Q: The target is a STAS/SEC14 domain-containing protein from Pirellulaceae, with this sequence: MVKLSVQQLEHSDYLEFICSGDSVPGDWEELVEVVLQECQRTGKSAVLVDGLNVSTPMDNMTRYRVGLLVAEKFGPSYKIAALTPREHINFFWETVAHNRGAKVKTASDRDTLVTWLREAE

The starting nanobody, numbered sequentially like the target, is: QVQLQESGGGLVQPGGSLRLSCAASGSSKNFDLMGWYRQPPGKQREWVATIFIEGTANYADSVKGRFAISRDNAKNTVYLQMNDLKPEDTAVYYCNAMNYYSESWGQGTQVTVSS

Modelled complex:
Amino acid sequence: MVKLSVQQLEHSDYLEFICSGDSVPGDWEELVEVVLQECQRTGKSAVLVDGLNVSTPMDNMTRYRVGLLVAEKFGPSYKIAALTPREHINFFWETVAHNRGAKVKTASDRDTLVTWLREAE
Amino acid sequence: QVQLQESGGGLVQPGGSLRLSCAASGSSKNFDLMGWYRQPPGKQREWVATIFIEGTANYADSVKGRFAISRDNAKNTVYLQMNDLKPEDTAVYYCNAMNYYSESWGQGTQVTVSS
Repeated sequence: MVKLSVQQLEHSDYLEFICSGDSVPGDWEELVEVVLQECQRTGKSAVLVDGLNVSTPMDNMTRYRVGLLVAEKFGPSYKIAALTPREHINFFWETVAHNRGAKVKTASDRDTLVTWLREAE
Repeated sequence: QVQLQESGGGLVQPGGSLRLSCAASGSSKNFDLMGWYRQPPGKQREWVATIFIEGTANYADSVKGRFAISRDNAKNTVYLQMNDLKPEDTAVYYCNAMNYYSESWGQGTQVTVSS
């Protein structure tokens, strides 16, 4: 059974999680918890999740559940950016999370997301 | 059991307009998310637009500025106003709706943009 592959990279001002391969049910929800734990360990409050090499996009129900989890776990205290292939973007997870007070952004361009992560609130 | 019924498809010339409707039946509760997808001939289904119960709407880049999604929560119905239609908008258009527990799809309505 193939599971989502995740590599972590710590930058001076944000954490990066590089995802690849195929996910199995629960992988994305588990990743949300891993990201929270690493933010707490490192003191970082800005996160980039790089999903450009993920073979199969999240299905809509997973996007909905992830949006709920991100809002619950991070709220307005963290900035969560998702780098996603243009053809996989439908804004479901980010709108669910944003409507519940989270600071989130999805784009297919890395520089757009890194710039956003570095913007002062 | 939730059923989604699309209507409003048809044949239109380039630059023309169509309005799609999708009414949900079999549920007394509104859906948190409603939206539209399309499947062009010989291609995979692709996302077009989504609207949330509170009115937030999002669009694929290919349709932004030309299409407008709206919903009537009292009628449990979602609409897609399609303006400035192009041959590449030709597809079967599918309605989608999500509540807390499930995702539902319509059977689709054909839109053909051709001279």

A: All structures and binding effects here are computed predictions, not measurements.

Q: Were the binder to carry M98G, how would it fare against the starting design, our reference?

A: Far worse, the prediction says. Met98, in the binder's CDR3, lies against the target's Asn60, Met61, Tyr64 and Phe92. Glycine leaves no side chain to fill that space and loosens the loop, which may be why no reliable bound pose emerges.

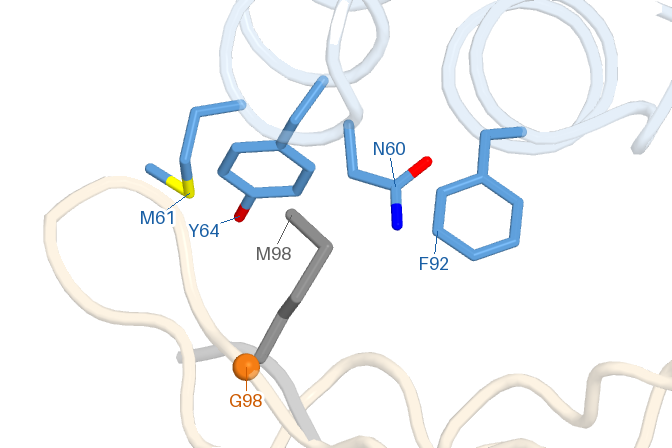
M98G laid onto the reference pose, with the old side chain gray, the new residue orange, and target Asn60, Met61, Tyr64 and Phe92 blue. Dashes in these pictures mark polar contacts in a single prediction; some don't hold up in repeat predictions, and the text doesn't count them.

Q: What's the predicted binding outcome of E103L?

A: A reduction. The binder's Glu103, in CDR3, hydrogen bonds to target Asn60 and touches Met61. Leucine keeps only the Met61 contact, and a new salt bridge from binder Asp32 to target Arg100 apparently does not compensate.

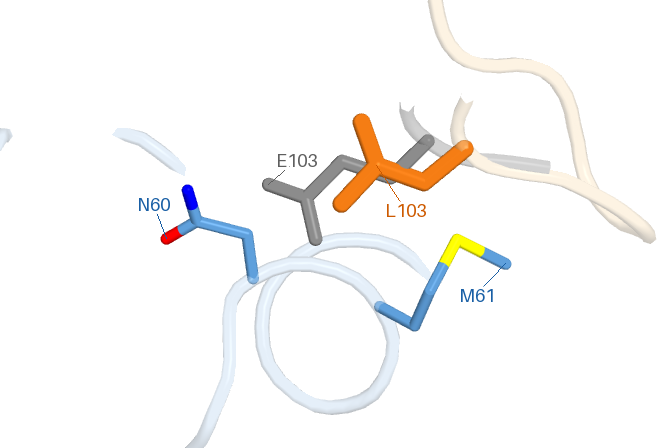
E103L with target Asn60 and Met61.

Q: Is binding gained or reduced with M98F and E103K together?

A: Sharply reduced, in the model, and the complex becomes uncertain. A rigid ring replaces the flexible methionine against target Tyr64 and Phe92, while the charge beside target Asn60 is reversed. Crowding or a lost hydrogen bond could be responsible, but the two mutations cannot be separated.

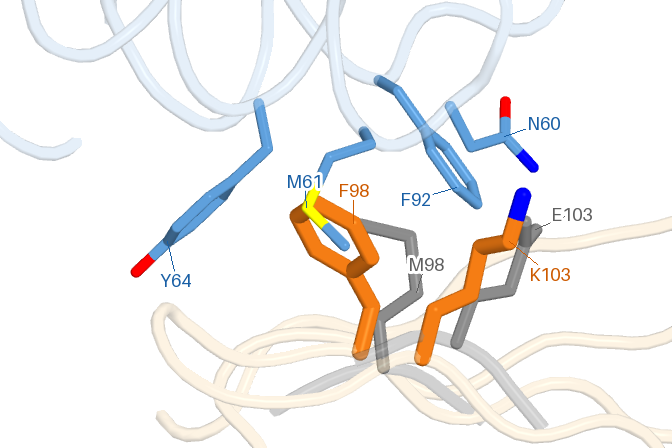
M98F and E103K with target Asn60, Met61, Tyr64 and Phe92.

Q: If S102N went into the binder, would the complex be more or less stable?

A: About equally stable, as computed. Serine and asparagine at this CDR3 position both just graze target Met61, so the exchange of small polar groups seems to matter little.

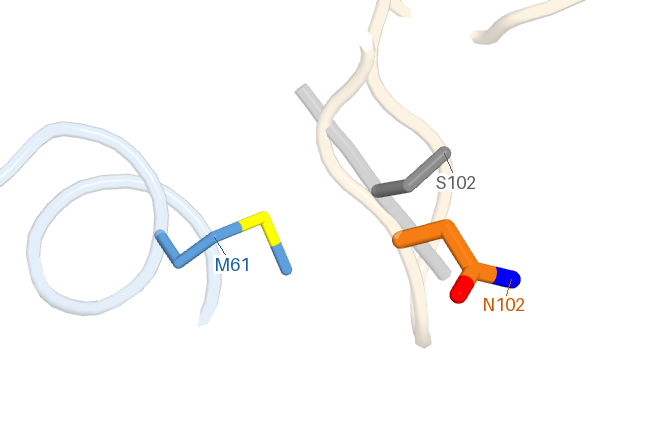
S102N with target Met61.

Q: If N58D and Y101W were made, would binding suffer?

A: Yes, it is predicted to suffer. The binder's Asn58, in CDR2, rests on target Phe91 and hydrogen bonds to Thr95, whereas its Tyr101, in CDR3, only brushes target Met61. The variant has no dependable pose. The added charge at 58 is the likelier suspect, though this pair cannot establish that.

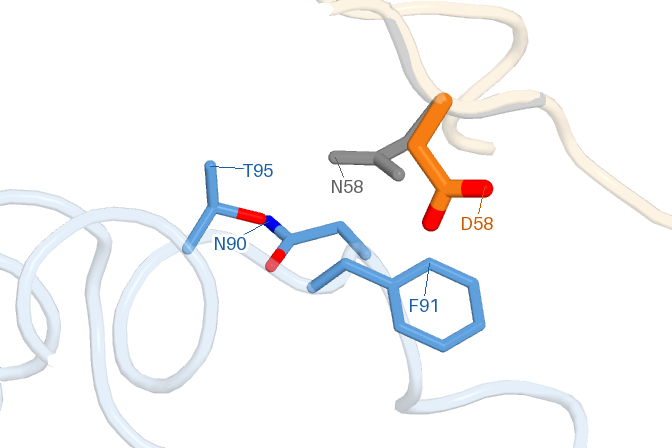
N58D laid onto the reference pose, with target Asn90, Phe91 and Thr95.

Q: What do T56Y and S102A do to the binder's affinity?

A: Nothing meaningful; predicted affinity holds steady. In CDR2, Thr56 sits against target Thr95, which tyrosine hardly reaches, while Ala102 skims target Met61 as serine does. Binder Glu54 loses its hydrogen bond to target Asn99, and binder Asp32 gains the salt bridge to target Arg100. These shifts may cancel.

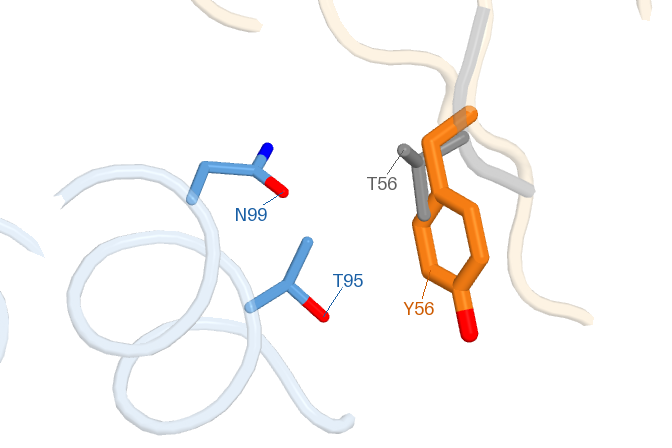
T56Y with target Thr95 and Asn99.

Q: How would a binder carrying N58D alone fare against the reference?

A: Likely far worse, with no trustworthy pose. Aspartate has nearly asparagine's shape, but it cannot donate a hydrogen bond to target Thr95 and would put a negative charge against the Phe91 ring. Partly burying that charge is a plausible cost. This mutation could account for the earlier loss alongside Y101W.

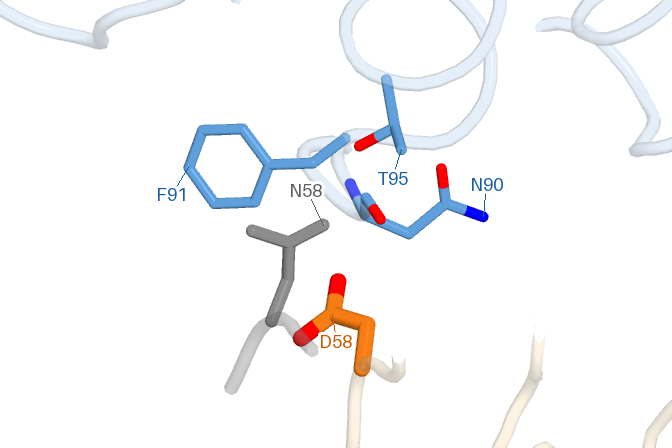
N58D with target Asn90, Phe91 and Thr95.

Q: What outcome is expected for binding with D32I?

A: A large reduction, leaving the binder's placement unresolved. Its Asp32, in CDR1, makes only glancing contact with target Tyr64, too little to explain this. Aspartate does pair with target Arg100 in some other variants, so a hydrophobic residue may be ill suited to this polar spot.

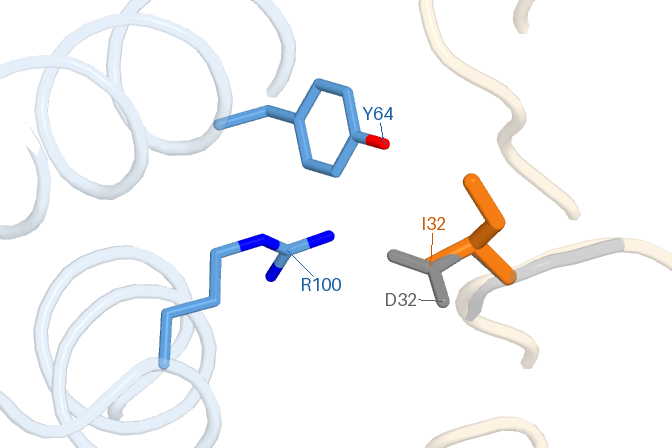
D32I laid onto the reference pose, with target Tyr64 and Arg100.

Q: Do L33Y and E103P gain or reduce binding?

A: They greatly reduce predicted binding, and no convincing complex forms. The binder's Leu33, in CDR1, nestles against target Tyr64 and Phe92, where tyrosine may be too large. Proline at 103 gives up the hydrogen bond to target Asn60 and constrains the backbone. Either could be the cause.

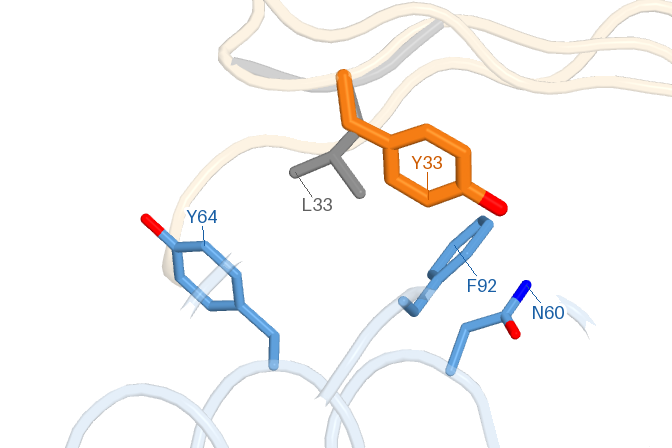
L33Y laid onto the reference pose, with target Asn60, Tyr64 and Phe92.

Q: With M98I in the binder, would the complex be more or less stable?

A: More stable, by prediction, so this variant becomes the reference. Isoleucine keeps methionine's contacts with target Asn60, Tyr64 and Phe92, though not Met61. Unlike glycine it supplies hydrophobic bulk, and its branched shape may steady the loop. The salt bridge from binder Asp32 to target Arg100 appears too, but it also accompanies variants that do not improve.

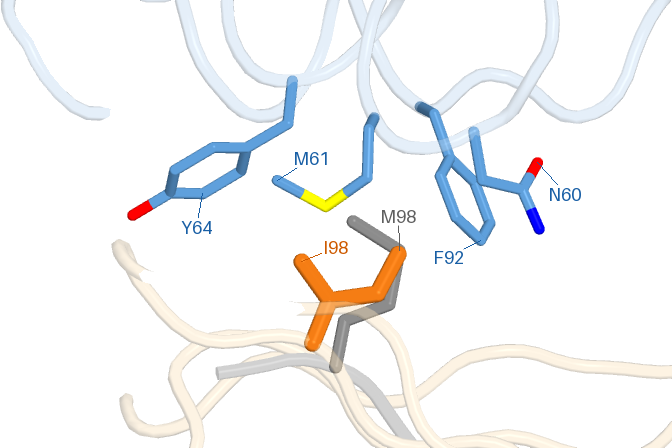
M98I with target Asn60, Met61, Tyr64 and Phe92.

Q: Would binding suffer if L33A were added?

A: No, modelled binding actually improves, and L33A joins M98I in the reference. Leucine here touches target Tyr64, Phe92 and Val96; alanine reaches only Phe92, and binder Asp32 loses a hydrogen bond to Tyr64. However, binder Phe52 now meets target Phe92, suggesting that the smaller residue lets the two rings come together.

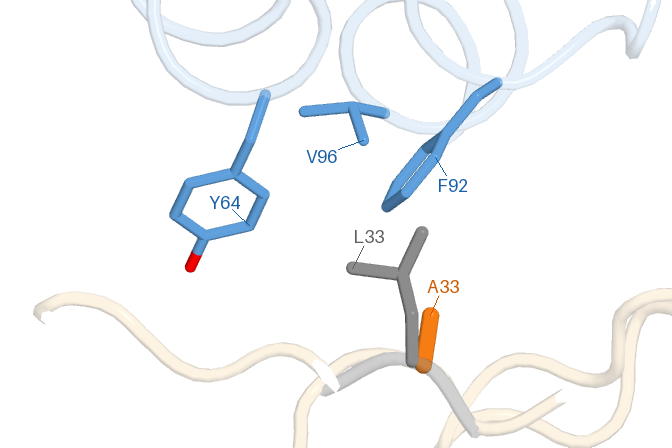
L33A with target Tyr64, Phe92 and Val96.

Q: What does N58P do to affinity?

A: Nothing meaningful is predicted, so the reference stays. Proline still lies on target Phe91 but forfeits the hydrogen bond to Thr95. Binder Phe52 also leaves target Val96, and binder Ile98 leaves target Tyr64. That hydrogen bond therefore looks dispensable, which points to charge as aspartate's problem.

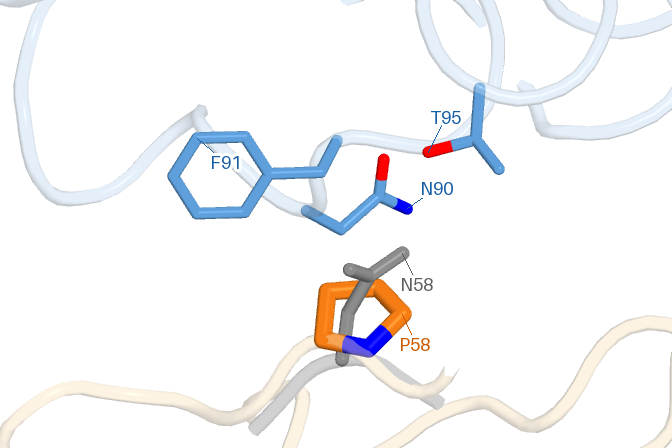
N58P with target Asn90, Phe91 and Thr95.

Q: Were the binder to carry I98N, how would it compare with the reference?

A: Likely far worse, with no well-defined pose. Isoleucine fits against target Asn60, Tyr64 and Phe92. Asparagine is similar in size, but its amide is costly to strip of water, so this largely aromatic patch appears to need nonpolar character as well as volume.

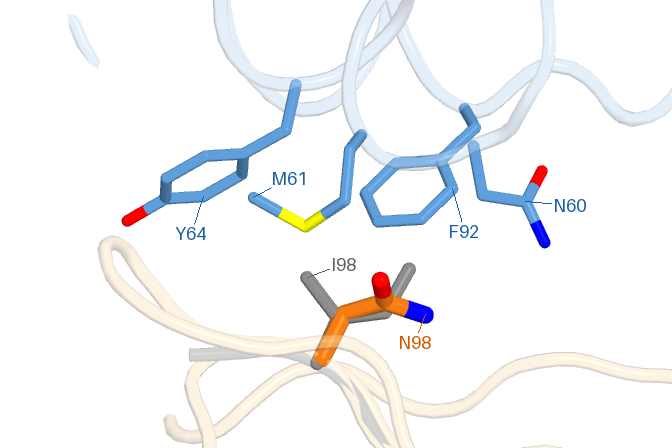
I98N laid onto the reference pose, with target Asn60, Met61, Tyr64 and Phe92.

Q: What's the computed outcome of S102G for binding?

A: No meaningful shift, and it is not kept here. Glycine makes the same faint contact with target Met61 as serine, suggesting that the hydroxyl contributes little.

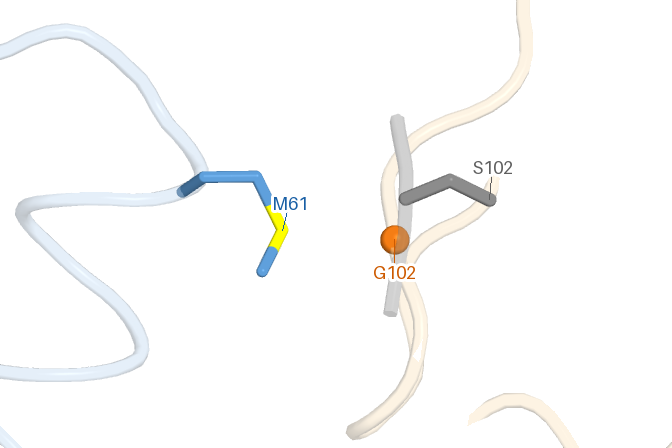
S102G with target Met61.

Q: Is binding gained or reduced with N58I?

A: Gained, in the prediction, and N58I enters the reference. Isoleucine trades the hydrogen bond to target Thr95 for contact with both Phe91 and Phe92. An uncharged, hydrophobic side chain that reaches the second ring, as proline does not, plausibly suits this surface.

The rest of the interface adjusts. Binder Asp32 regains its hydrogen bond to target Tyr64, binder Ile98 exchanges target Asn60 and Phe92 for Met61, and binder Ala33 loses contact with Phe92.

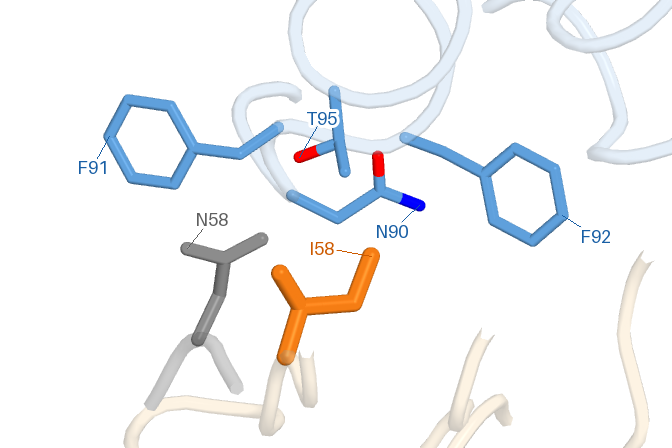
N58I with target Asn90, Phe91, Phe92 and Thr95.

Q: If E54F and T56L went in, would the complex be more or less stable?

A: Much less stable, the model suggests, and it finds no credible pose. In CDR2, Glu54 hydrogen bonds to target Asn99 and Thr56 leans on target Thr95. Two larger, greasy side chains may be a poor match for these polar partners, although neither mutation is tested alone.

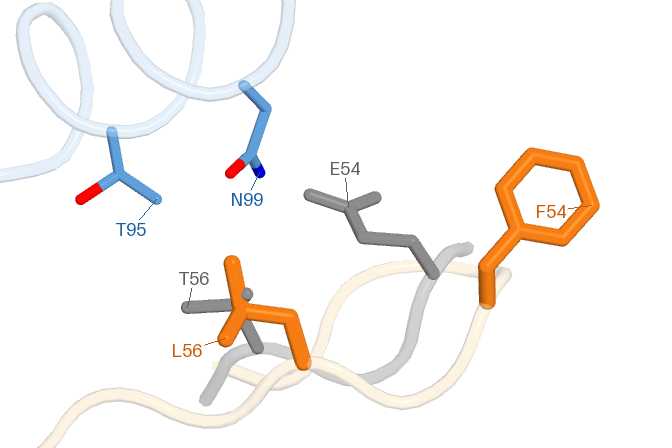
E54F and T56L with target Thr95 and Asn99.

Q: If S28T and S102G were made together, would binding suffer?

A: No, it is predicted to improve, and both are carried forward. Neither serine nor threonine at 28, in CDR1, touches the target consistently, and position 102 still only grazes target Met61. The backbone of binder Tyr100 gains a hydrogen bond to target Tyr64, perhaps through a small loop adjustment. S102G alone is neutral on an earlier reference, but S28T is never isolated, so the credit stays with the pair.

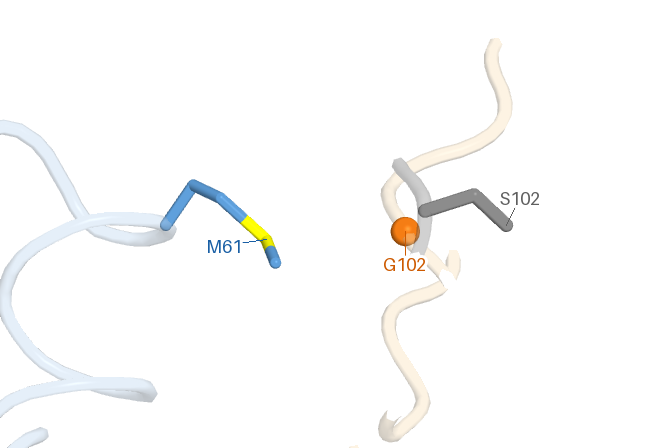
S102G with target Met61.

Q: What does N99D in the binder do to its affinity?

A: Expected affinity holds steady, and the reference is unchanged. Asparagine and aspartate at this CDR3 position both barely reach target Met61 and Tyr64. The same substitution is costly at 58, so a charge seems easier to accept where contact is marginal.

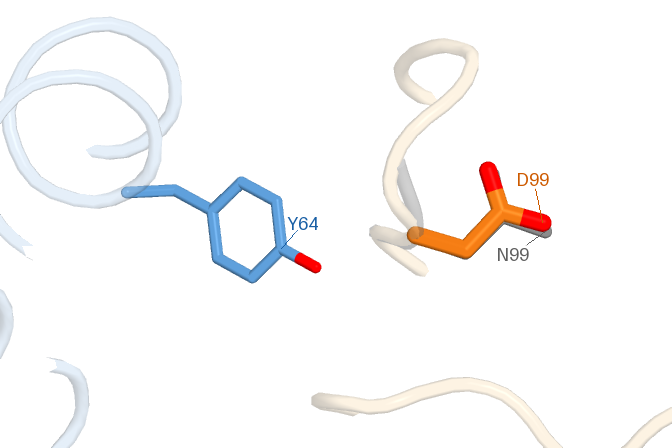
Binder N99D with target Tyr64.

Q: How would a binder with G102L fare relative to the reference?

A: Likely worse. Glycine's light touch on target Met61 disappears, and leucine finds no lasting partner. The contacts explain little, but since serine, asparagine, alanine and glycine all appear tolerated, a bulky hydrophobic residue may disturb the loop.

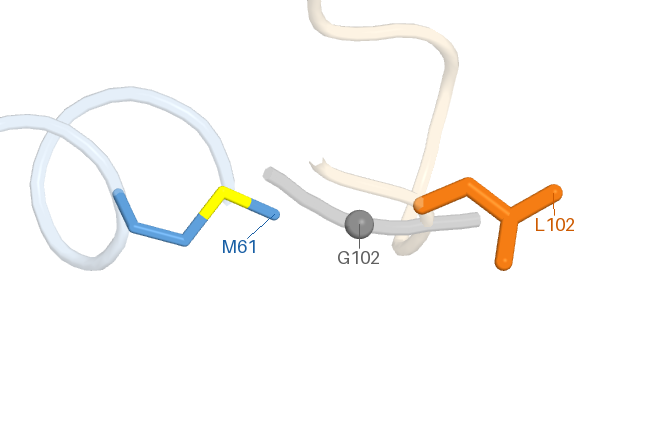
G102L with target Met61.

Q: Which design comes out best overall?

A: The one carrying S28T, L33A, N58I, M98I and S102G. It is predicted to bind far better than the starting design, with a confidently modelled interface. Its sequence is: QVQLQESGGGLVQPGGSLRLSCAASGSTKNFDAMGWYRQPPGKQREWVATIFIEGTAIYADSVKGRFAISRDNAKNTVYLQMNDLKPEDTAVYYCNAINYYGESWGQGTQVTVSS

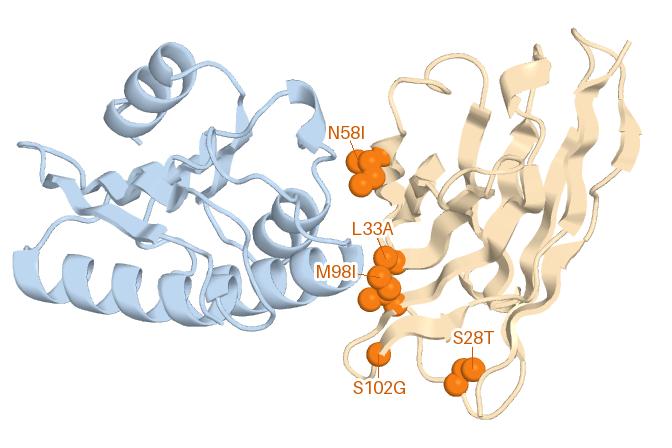
The whole final complex, with the target pale blue, the binder pale orange and the side chains that differ from the start as orange spheres.

Q: What does this target want from a binder?

A: The predictions favor well-fitted hydrophobic side chains on a mostly helical surface built around the target's Met61, Tyr64, Phe91 and Phe92. Isoleucine at binder position 98 covers target Asn60, Met61 and Tyr64, and another at 58 spans target Phe91 and Phe92. A small alanine at 33 seems to make room for binder Phe52, which lies on target Phe92, Thr95 and Val96.

Around that core, they favor keeping polar partners: binder Asp32 with target Tyr64 and Arg100, binder Glu54 with target Asn99, and the binder's Tyr100 backbone with target Tyr64. In the framework, binder Tyr37 hydrogen bonds to target Asn60 and binder Asp61 pairs with target Arg86, though neither is tested by mutation. Binder Glu103 is preferred over leucine, even though it touches only target Met61 in the final model. Position 102 does best staying small, with glycine there accompanying Thr28.

They disfavor glycine or asparagine at binder position 98, aspartate at 58, isoleucine at 32 and leucine at 102. Larger rings at 33 or 98 and hydrophobic replacements at both 54 and 56 also look unfavorable, though that evidence comes only from paired mutations.